The binder covered a surface of a Roseivivax leucine-responsive regulatory protein where a helix lies beside a stretch of strand. The helix offered a mixture of nonpolar and polar side chains, and the strand exposed backbone groups available for hydrogen bonding.

Target sequence: MLDDTDRRILRQYQAAPDLSGQDLAERAGVTATTLARRLERMRAEGVLRGTRAVIDWAALGYAVEVSLRVTLDKSQPQAFEDFAAAARAVPEVLEIQTFLGQVDVRLSVIARDLAHYQLLYREKLLALPHITDLEALMHIARVKYDESLPL

Starting sequence of the 69-residue minibinder: SEEEIFREVNSLFNRMLRGENDEEVLRLLKEKRKEAEEMMREAPTEYIRAILKFTNELISLLEEEIRSQ

Structure prediction before any mutation:
């Protein structure tokens, strides 16, 4: 269970992940030794899963983002497994989420433009296994874009 | 309403992706563009501006496809 000190550390780390250990410790109100020990434990326990570079795909020329809602043929016992494995191999697919409802899977897909998305859709997305229905939802506006966890 | 136009344009987008009656889809997109342009004149919002941009891009893409048939 995370305590108040752990939460202070995570709040500061989330806000400024590039800080030195000394600067992070100072902002969190702990010693550098305490910080190191707490981070080590949180990494070992899987609370702090790692870091990754965050790159703006629009700056790379990906001007289109589409949410694709997928319904699968659930009479096939491996429908979800087969679909997920194949979808993971499509580089333009950034997220794959599964549901218990009318929609079985949601994909987040990026493309350079609509022509690229149409080609991707026809050549790669339609080829994914066990699809019974697809509905593309165009992404128009991002009303809230908050990557910070409530801590 | 903006939501109604969005829903209709999104439906036409899906028909275009499926290749379903491209000339009818183009005609309907142009009708929705006209409706969005009127809404833009009456009460411009970020939503209607984005819808109009997307609709224009779909029209351009679909016109190009029809010409290349």
């Amino acid at each position: 269970m995370l305590d108040d000190t752990d939460r202070r550390i995570l709040r500061q780390y989330q806000a400024a992940p590039d800080l030195s250990g000394q600067d992070l410790a100072e902002r969190a109100g702990v010693t550098a030794t305490t910080l190191a020990r707490r981070l080590e434990r949180m990494r070992a326990e899987g609370v702090l899963r790692g870091t990754r570079a965050v790159i703006d795909w629009a700056a790379l020329g990906y001007a289109v983002e589409v949410s694709l809602r997928v319904t699968l043929d659930k009479s096939q016992p491996q429908a979800f497994e087969d679909f997920a494995a194949a979808a993971r191999a499509v580089p333009e697919v950034l997220e794959i989420q599964t549901f218990l409802g009318q929609v079985d899977v949601r994909l987040s897909v990026i493309a350079r433009d609509l022509a690229h998305y149409q080609l991707l859709y026809r050549e790669k997305l339609l080829a994914l296994p066990h699809i019974t229905d697809l509905e593309a939802l165009m992404h128009i506006a991002r009303v809230k874009y908050d990557e910070s966890l409530p801590l | 309403s903006e939501e109604e136009i969005f829903r209709e344009v999104n439906s036409l987008f899906n028909r275009m992706l499926r290749g379903e009656n491209d000339e009818e889809v183009l005609r309907l997109l142009k009708e929705k563009r006209k409706e969005a342009e009127e809404m833009m004149r009456e009460a411009p919002t970020e939503y209607i501006r984005a819808i109009l941009k997307f609709t224009n891009e779909l029209i351009s893409l679909l016109e190009e496809e029809i010409r290349s048939q």

Nothing here was measured: every structure and every effect on binding was predicted.

The starting binder met the target with its first and third helices. From helix 1, N10 and N14 hydrogen-bonded to the target strand around A136, while F13 and L17 lay against the target helix around Y117. From helix 3, F54, L58 and L61 gathered around target L114, and E65 reached target Q118 and R122. Each mutant was built on the best design so far, called the template, and compared with it. Mutations always refer to the binder; target residues are V66 and those numbered above 100.

The first mutant, N10L+R18L, was predicted to bind far more weakly than the template. No reliable bound structure emerged. N10 had hydrogen-bonded to the backbone of target A136 and M138, whereas R18 had only grazed Y121 and L134. Leucine has no polar side-chain atoms to offer a strand edge, which made N10L the likelier cause.

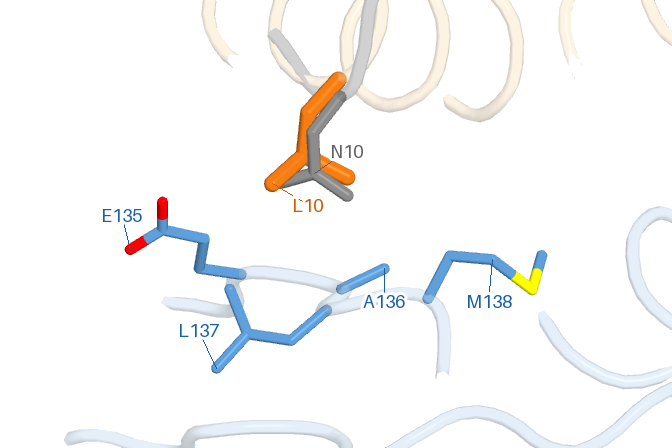
N10L beside target E135, A136, L137 and M138, with the old side chain in gray, the new one in orange and the target in blue. Throughout, dashed lines are the polar contacts of just the one model drawn; a bond that most other predictions lack is treated as absent in the text.

The computed verdict on F13L+L17Y+R18Q+Y47E was greatly reduced binding. The model could not place this binder with confidence. F13 had rested on target L114, Y117, A136 and M138, and L17 on Y117, Q118 and Y121. Shrinking one while enlarging the other may have spoiled the fit; R18 and Y47 had been peripheral.

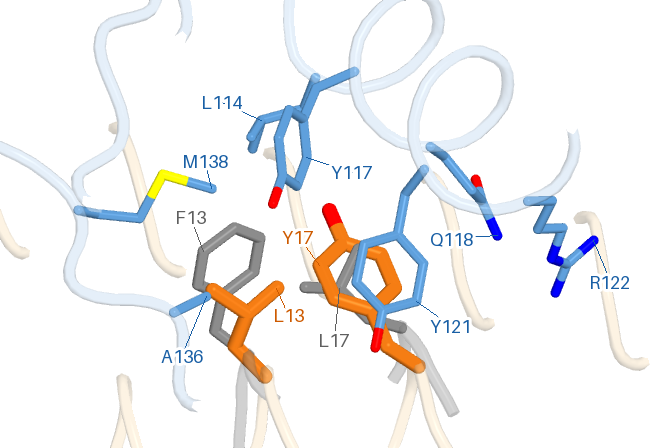
F13L and L17Y among target L114, Y117, Q118, Y121, R122, A136 and M138.

With L17I+E57L in the binder, predicted affinity fell steeply. Again the binding position was uncertain. E57 had only brushed target L114, so suspicion fell on position 17. Isoleucine is as large as leucine but branches closer to the backbone, and may have fitted the target helix poorly.

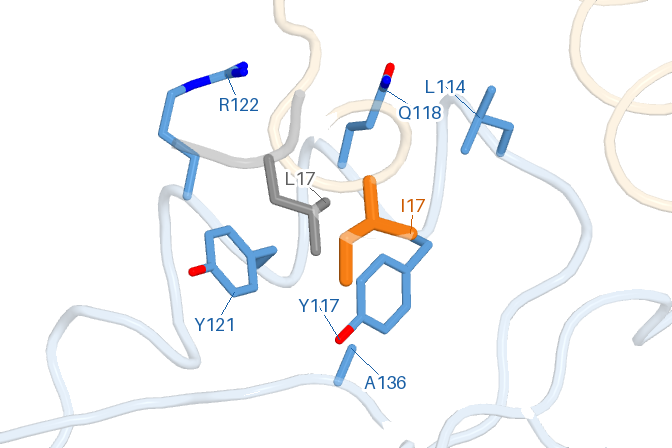
L17I against target Y117, Q118, Y121 and R122.

N14M+R18W+A50L+L58V was a large predicted regression from the template. It yielded no dependable complex. Methionine could not replace the hydrogen bond from N14 to the target A136 backbone. The contacts of A50 with target I140 and of L58 with L114 were also at stake, so blame could not be assigned.

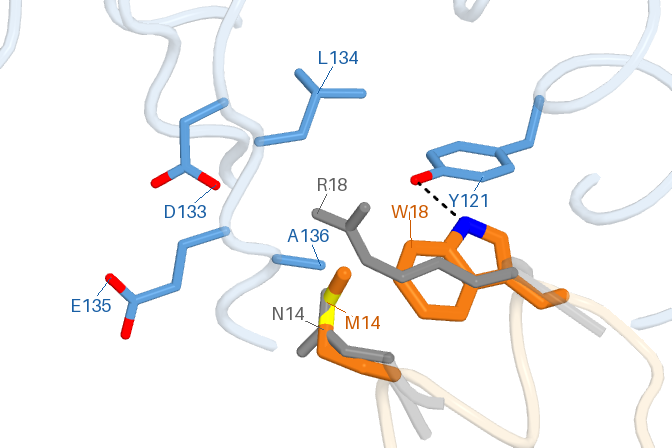
N14M and R18W near target Y121 and the stretch from D133 to A136.

N10S+L58A was expected to bind more weakly than the template. S10 kept no lasting contact with the target, and A58 scarcely reached L114. Serine can form hydrogen bonds, but it was probably too short to reach the strand as asparagine had.

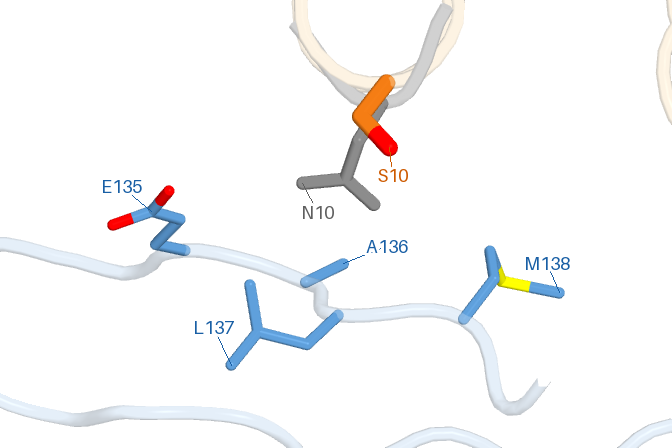
N10S facing target E135, A136, L137 and M138.

For L17F+Y47W, the predicted verdict was much poorer binding. No convincing docked arrangement was found. Y47 had made only glancing contact with target I140, while L17 had been well seated against Y117, Q118 and Y121. Phenylalanine kept the nonpolar character, so shape was the more plausible problem.

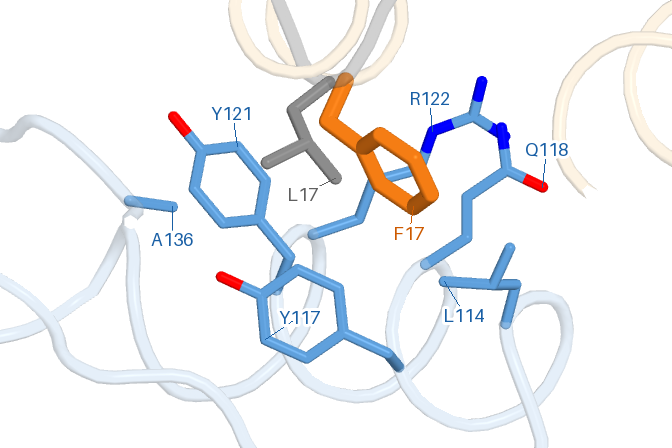
L17F next to target Y117, Q118, Y121 and R122.

When the binder carried N14H+F54V, its modelled affinity dropped sharply. Its placement became unreliable. Histidine is polar, but its ring may not have reproduced the bond from N14 to target A136. Valine also offered much less surface than F54 had laid on target L114 and M138.

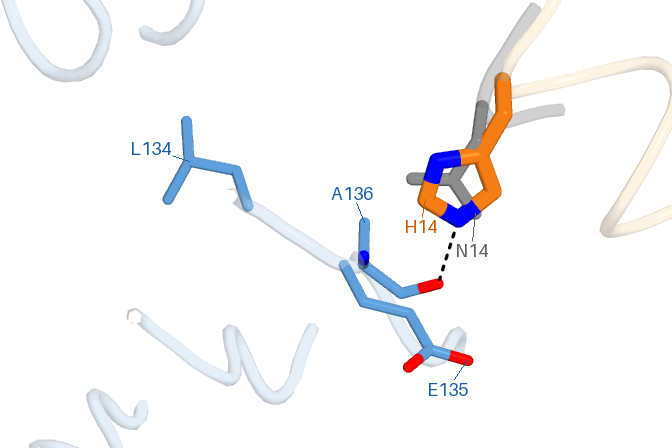
N14H alongside target L134, E135 and A136.

R18F+F54M marked a predicted step back from the template. F18 only skimmed target Y121 and R122, and M54 kept M138 but lost L114. Elsewhere, binder F13 gained target V66 and N14 lost E135. The new aromatic ring found little to rest on, though either mutation could have caused the decline.

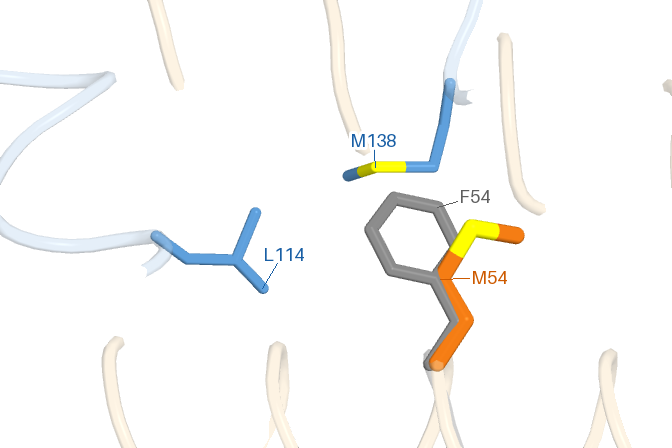
F54M with target L114 and M138.

N14Y+R18M was computed to bind far less strongly than the template. No trustworthy complex was obtained. Since R18 had contributed little contact, the simplest inference was that tyrosine was too long to recreate the hydrogen bond from N14 to the target strand.

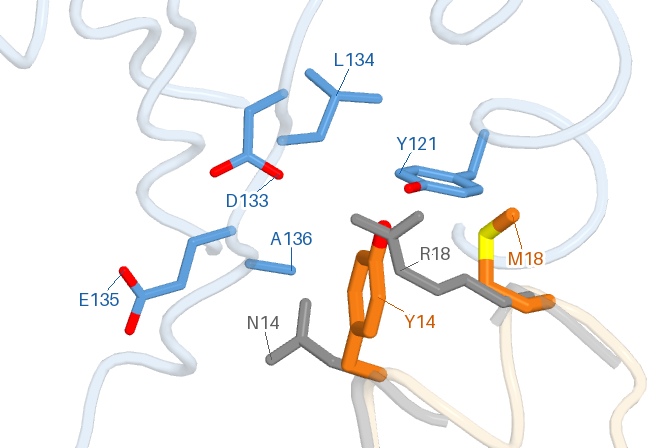
N14Y and R18M by target Y121, D133, L134, E135 and A136.

The modelled verdict on R18Q+F54L+L61M+E65K was reduced binding. Q18 remained marginal, L54 kept target L114 and M138, and M61 added Q118 to its contacts with L114 and A115. K65, however, lost the glutamate's hydrogen bond to Q118 and salt bridge to R122. Putting a positive charge near that target arginine may have contributed.

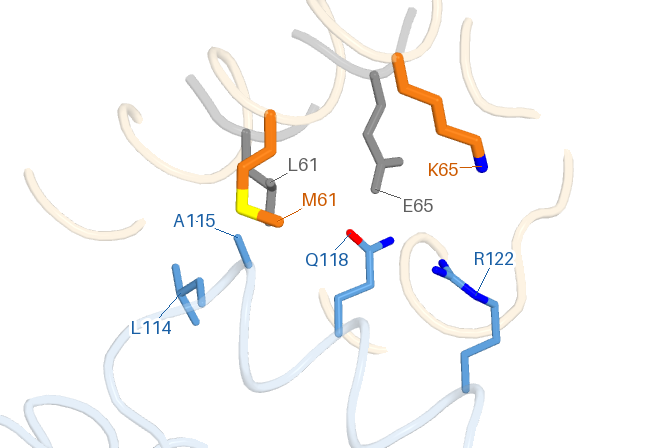
L61M and E65K opposite target L114, A115, Q118 and R122.

With F54P+E65A, predicted affinity held about steady. P54 touched target M138 but not L114, and A65 made no stable contact. Binder F13 picked up target V66 and M16 picked up Q118, while N14 lost E135. Proline usually disturbs a helix, and the contacts did not fully explain this tolerance. It suggested that neither the ring at 54 nor the salt bridge was indispensable. The template was retained.

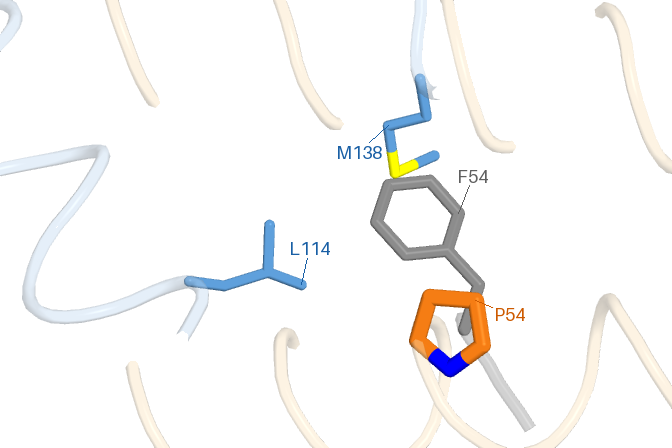
F54P near target L114 and M138.

N10R+L17M+R18M+A50D was a severe predicted setback relative to the template. The binder shifted on the target. R10 lost the strand hydrogen bonds, M17 moved toward target L114 and A136 while keeping Y117, and binder F13 lost L114 and Y117. M18 settled on Y121 and D50 stayed on I140. New hydrogen bonds from binder M16 and N21 to target Q118 apparently did not compensate.

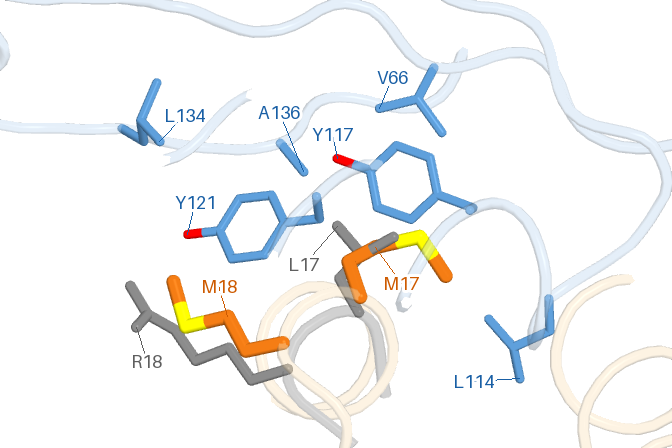
L17M and R18M among target V66, L114, Y117, Y121, L134 and A136, with the old binder overlaid on the new pose.

F13W+G19R was predicted to bind more strongly than the template. W13 kept every partner of the phenylalanine and added target V66 and L137, so the larger ring probably filled the space between helix and strand more completely. R19, in a binder loop, lay against target R122, which glycine had hardly reached, although this brought like charges together. Neither mutation was tested alone, and both passed into the new template.

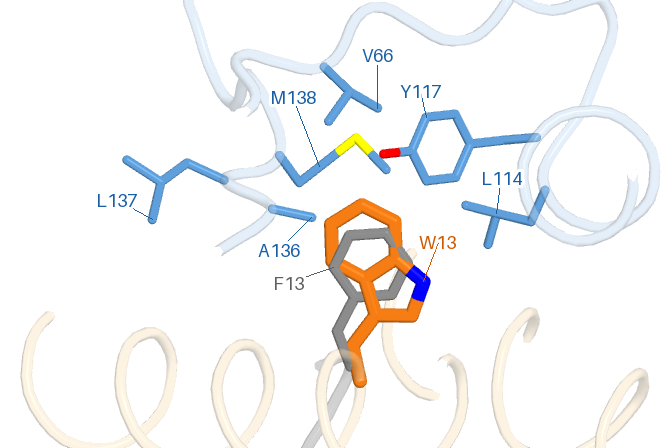
F13W surrounded by target V66, L114, Y117, A136, L137 and M138.

The computed verdict on N14R+L17I was a major loss of binding. Even with W13 present, the model found no secure position for the binder. The mutations replaced the asparagine bonded to target A136 and the leucine seated against Y117, Q118 and Y121, and either could have been responsible.

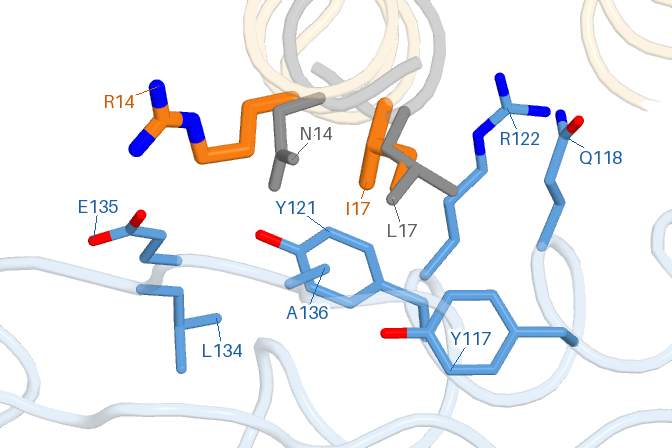
N14R and L17I facing target Y117, Q118, Y121, R122, L134, E135 and A136.

Once the binder carried R18N+Y47F+R49L+L61M, its predicted affinity rose. N18 lay against target Y121 and hydrogen-bonded to it, where arginine had been marginal. M61 added Q118 to L114 and A115, F47 kept the tyrosine's contact with I140, and position 49 stayed off the target. Binder L58 loosened from L114. Because L61M had also appeared in a weaker mutant, N18 was an attractive but unproven explanation. All four mutations entered the template.

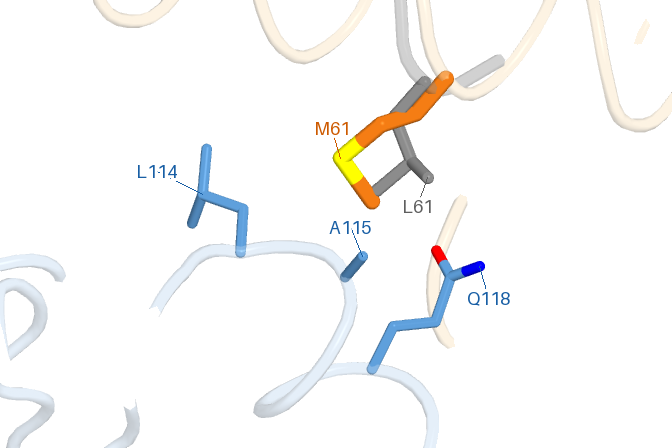
L61M beside target L114, A115 and Q118.

N18Y+F54Y represented a large computed regression from this template. Y18 gave up target Y121 and hydrogen-bonded to the L134 backbone instead, while Y54 kept L114 and M138. The lost Y121 contact may have mattered, as may placing a hydroxyl among nonpolar side chains.

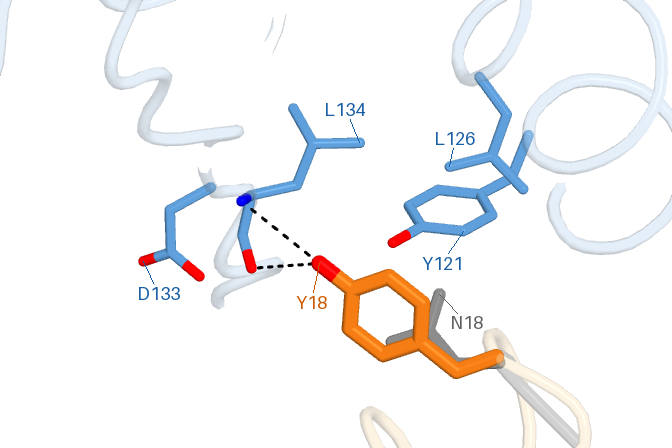
N18Y near target Y121, L126, D133 and L134.

N10D+N14L+L17E+L58V was expected to bind much more weakly than the template. No credible complex remained. Neither aspartate nor leucine can donate the side-chain hydrogen bonds that asparagine can offer the target strand, and E17 brought charge to the site against Y117 and Y121. L58 had by then been making little contact.

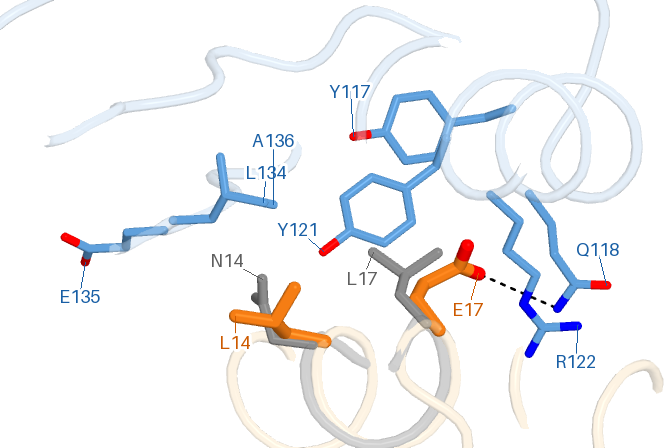
N14L and L17E opposite target Y117, Q118, Y121, R122, L134, E135 and A136.

For F47I+M61R, the predicted verdict was weaker binding. I47 no longer held target I140, and R61 kept A115 but lost L114 and Q118. Isoleucine probably lacked the reach of the ring, and a charged side chain was likely a poor partner for L114.

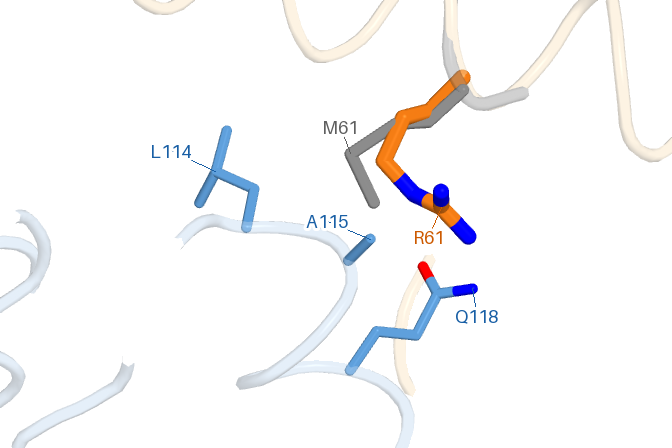
M61R by target L114, A115 and Q118.

The best design was therefore the template carrying F13W+R18N+G19R+Y47F+R49L+L61M. It had a confidently modelled interface and was predicted to bind far better than the starting binder.

Final sequence: SEEEIFREVNSLWNRMLNRENDEEVLRLLKEKRKEAEEMMREAPTEFILAILKFTNELISMLEEEIRSQ

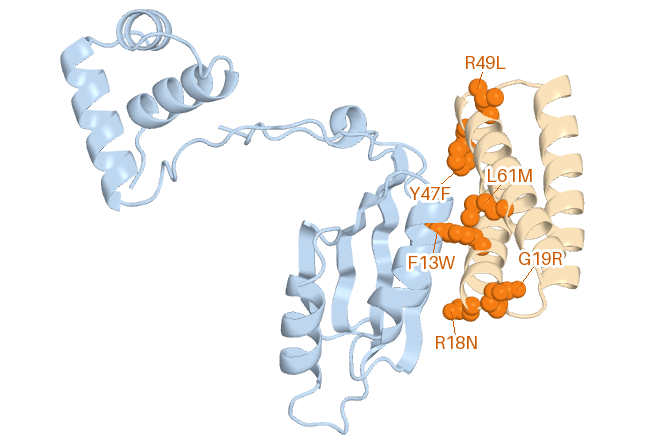
The final complex, with the target in pale blue, the binder in pale orange and the side chains that differ from the start as orange spheres.

The predictions favored a binder whose first helix carried the interface: asparagines at 10 and 14 to bond with the target backbone at A136 and M138, tryptophan at 13 between target helix and strand, and leucine at 17 against Y117, Q118 and Y121. The best design also had a small polar side chain at 18 bonded to target Y121 and an arginine at 19 against R122. Around this core, the models favored aromatic rings at 6 and 47 over target I140 and an uncharged side chain such as methionine at 61 over L114. Positions 54 and 65 appeared more forgiving.

Since mutations always came in groups, these preferences remained inferences. The changes to avoid were replacements of N10, N14 or L17, even conservative ones, as every mutant containing one lost predicted affinity. Aromatic residues at 18 and positive charges at 61 or 65 likewise appeared only in mutants predicted to bind more weakly.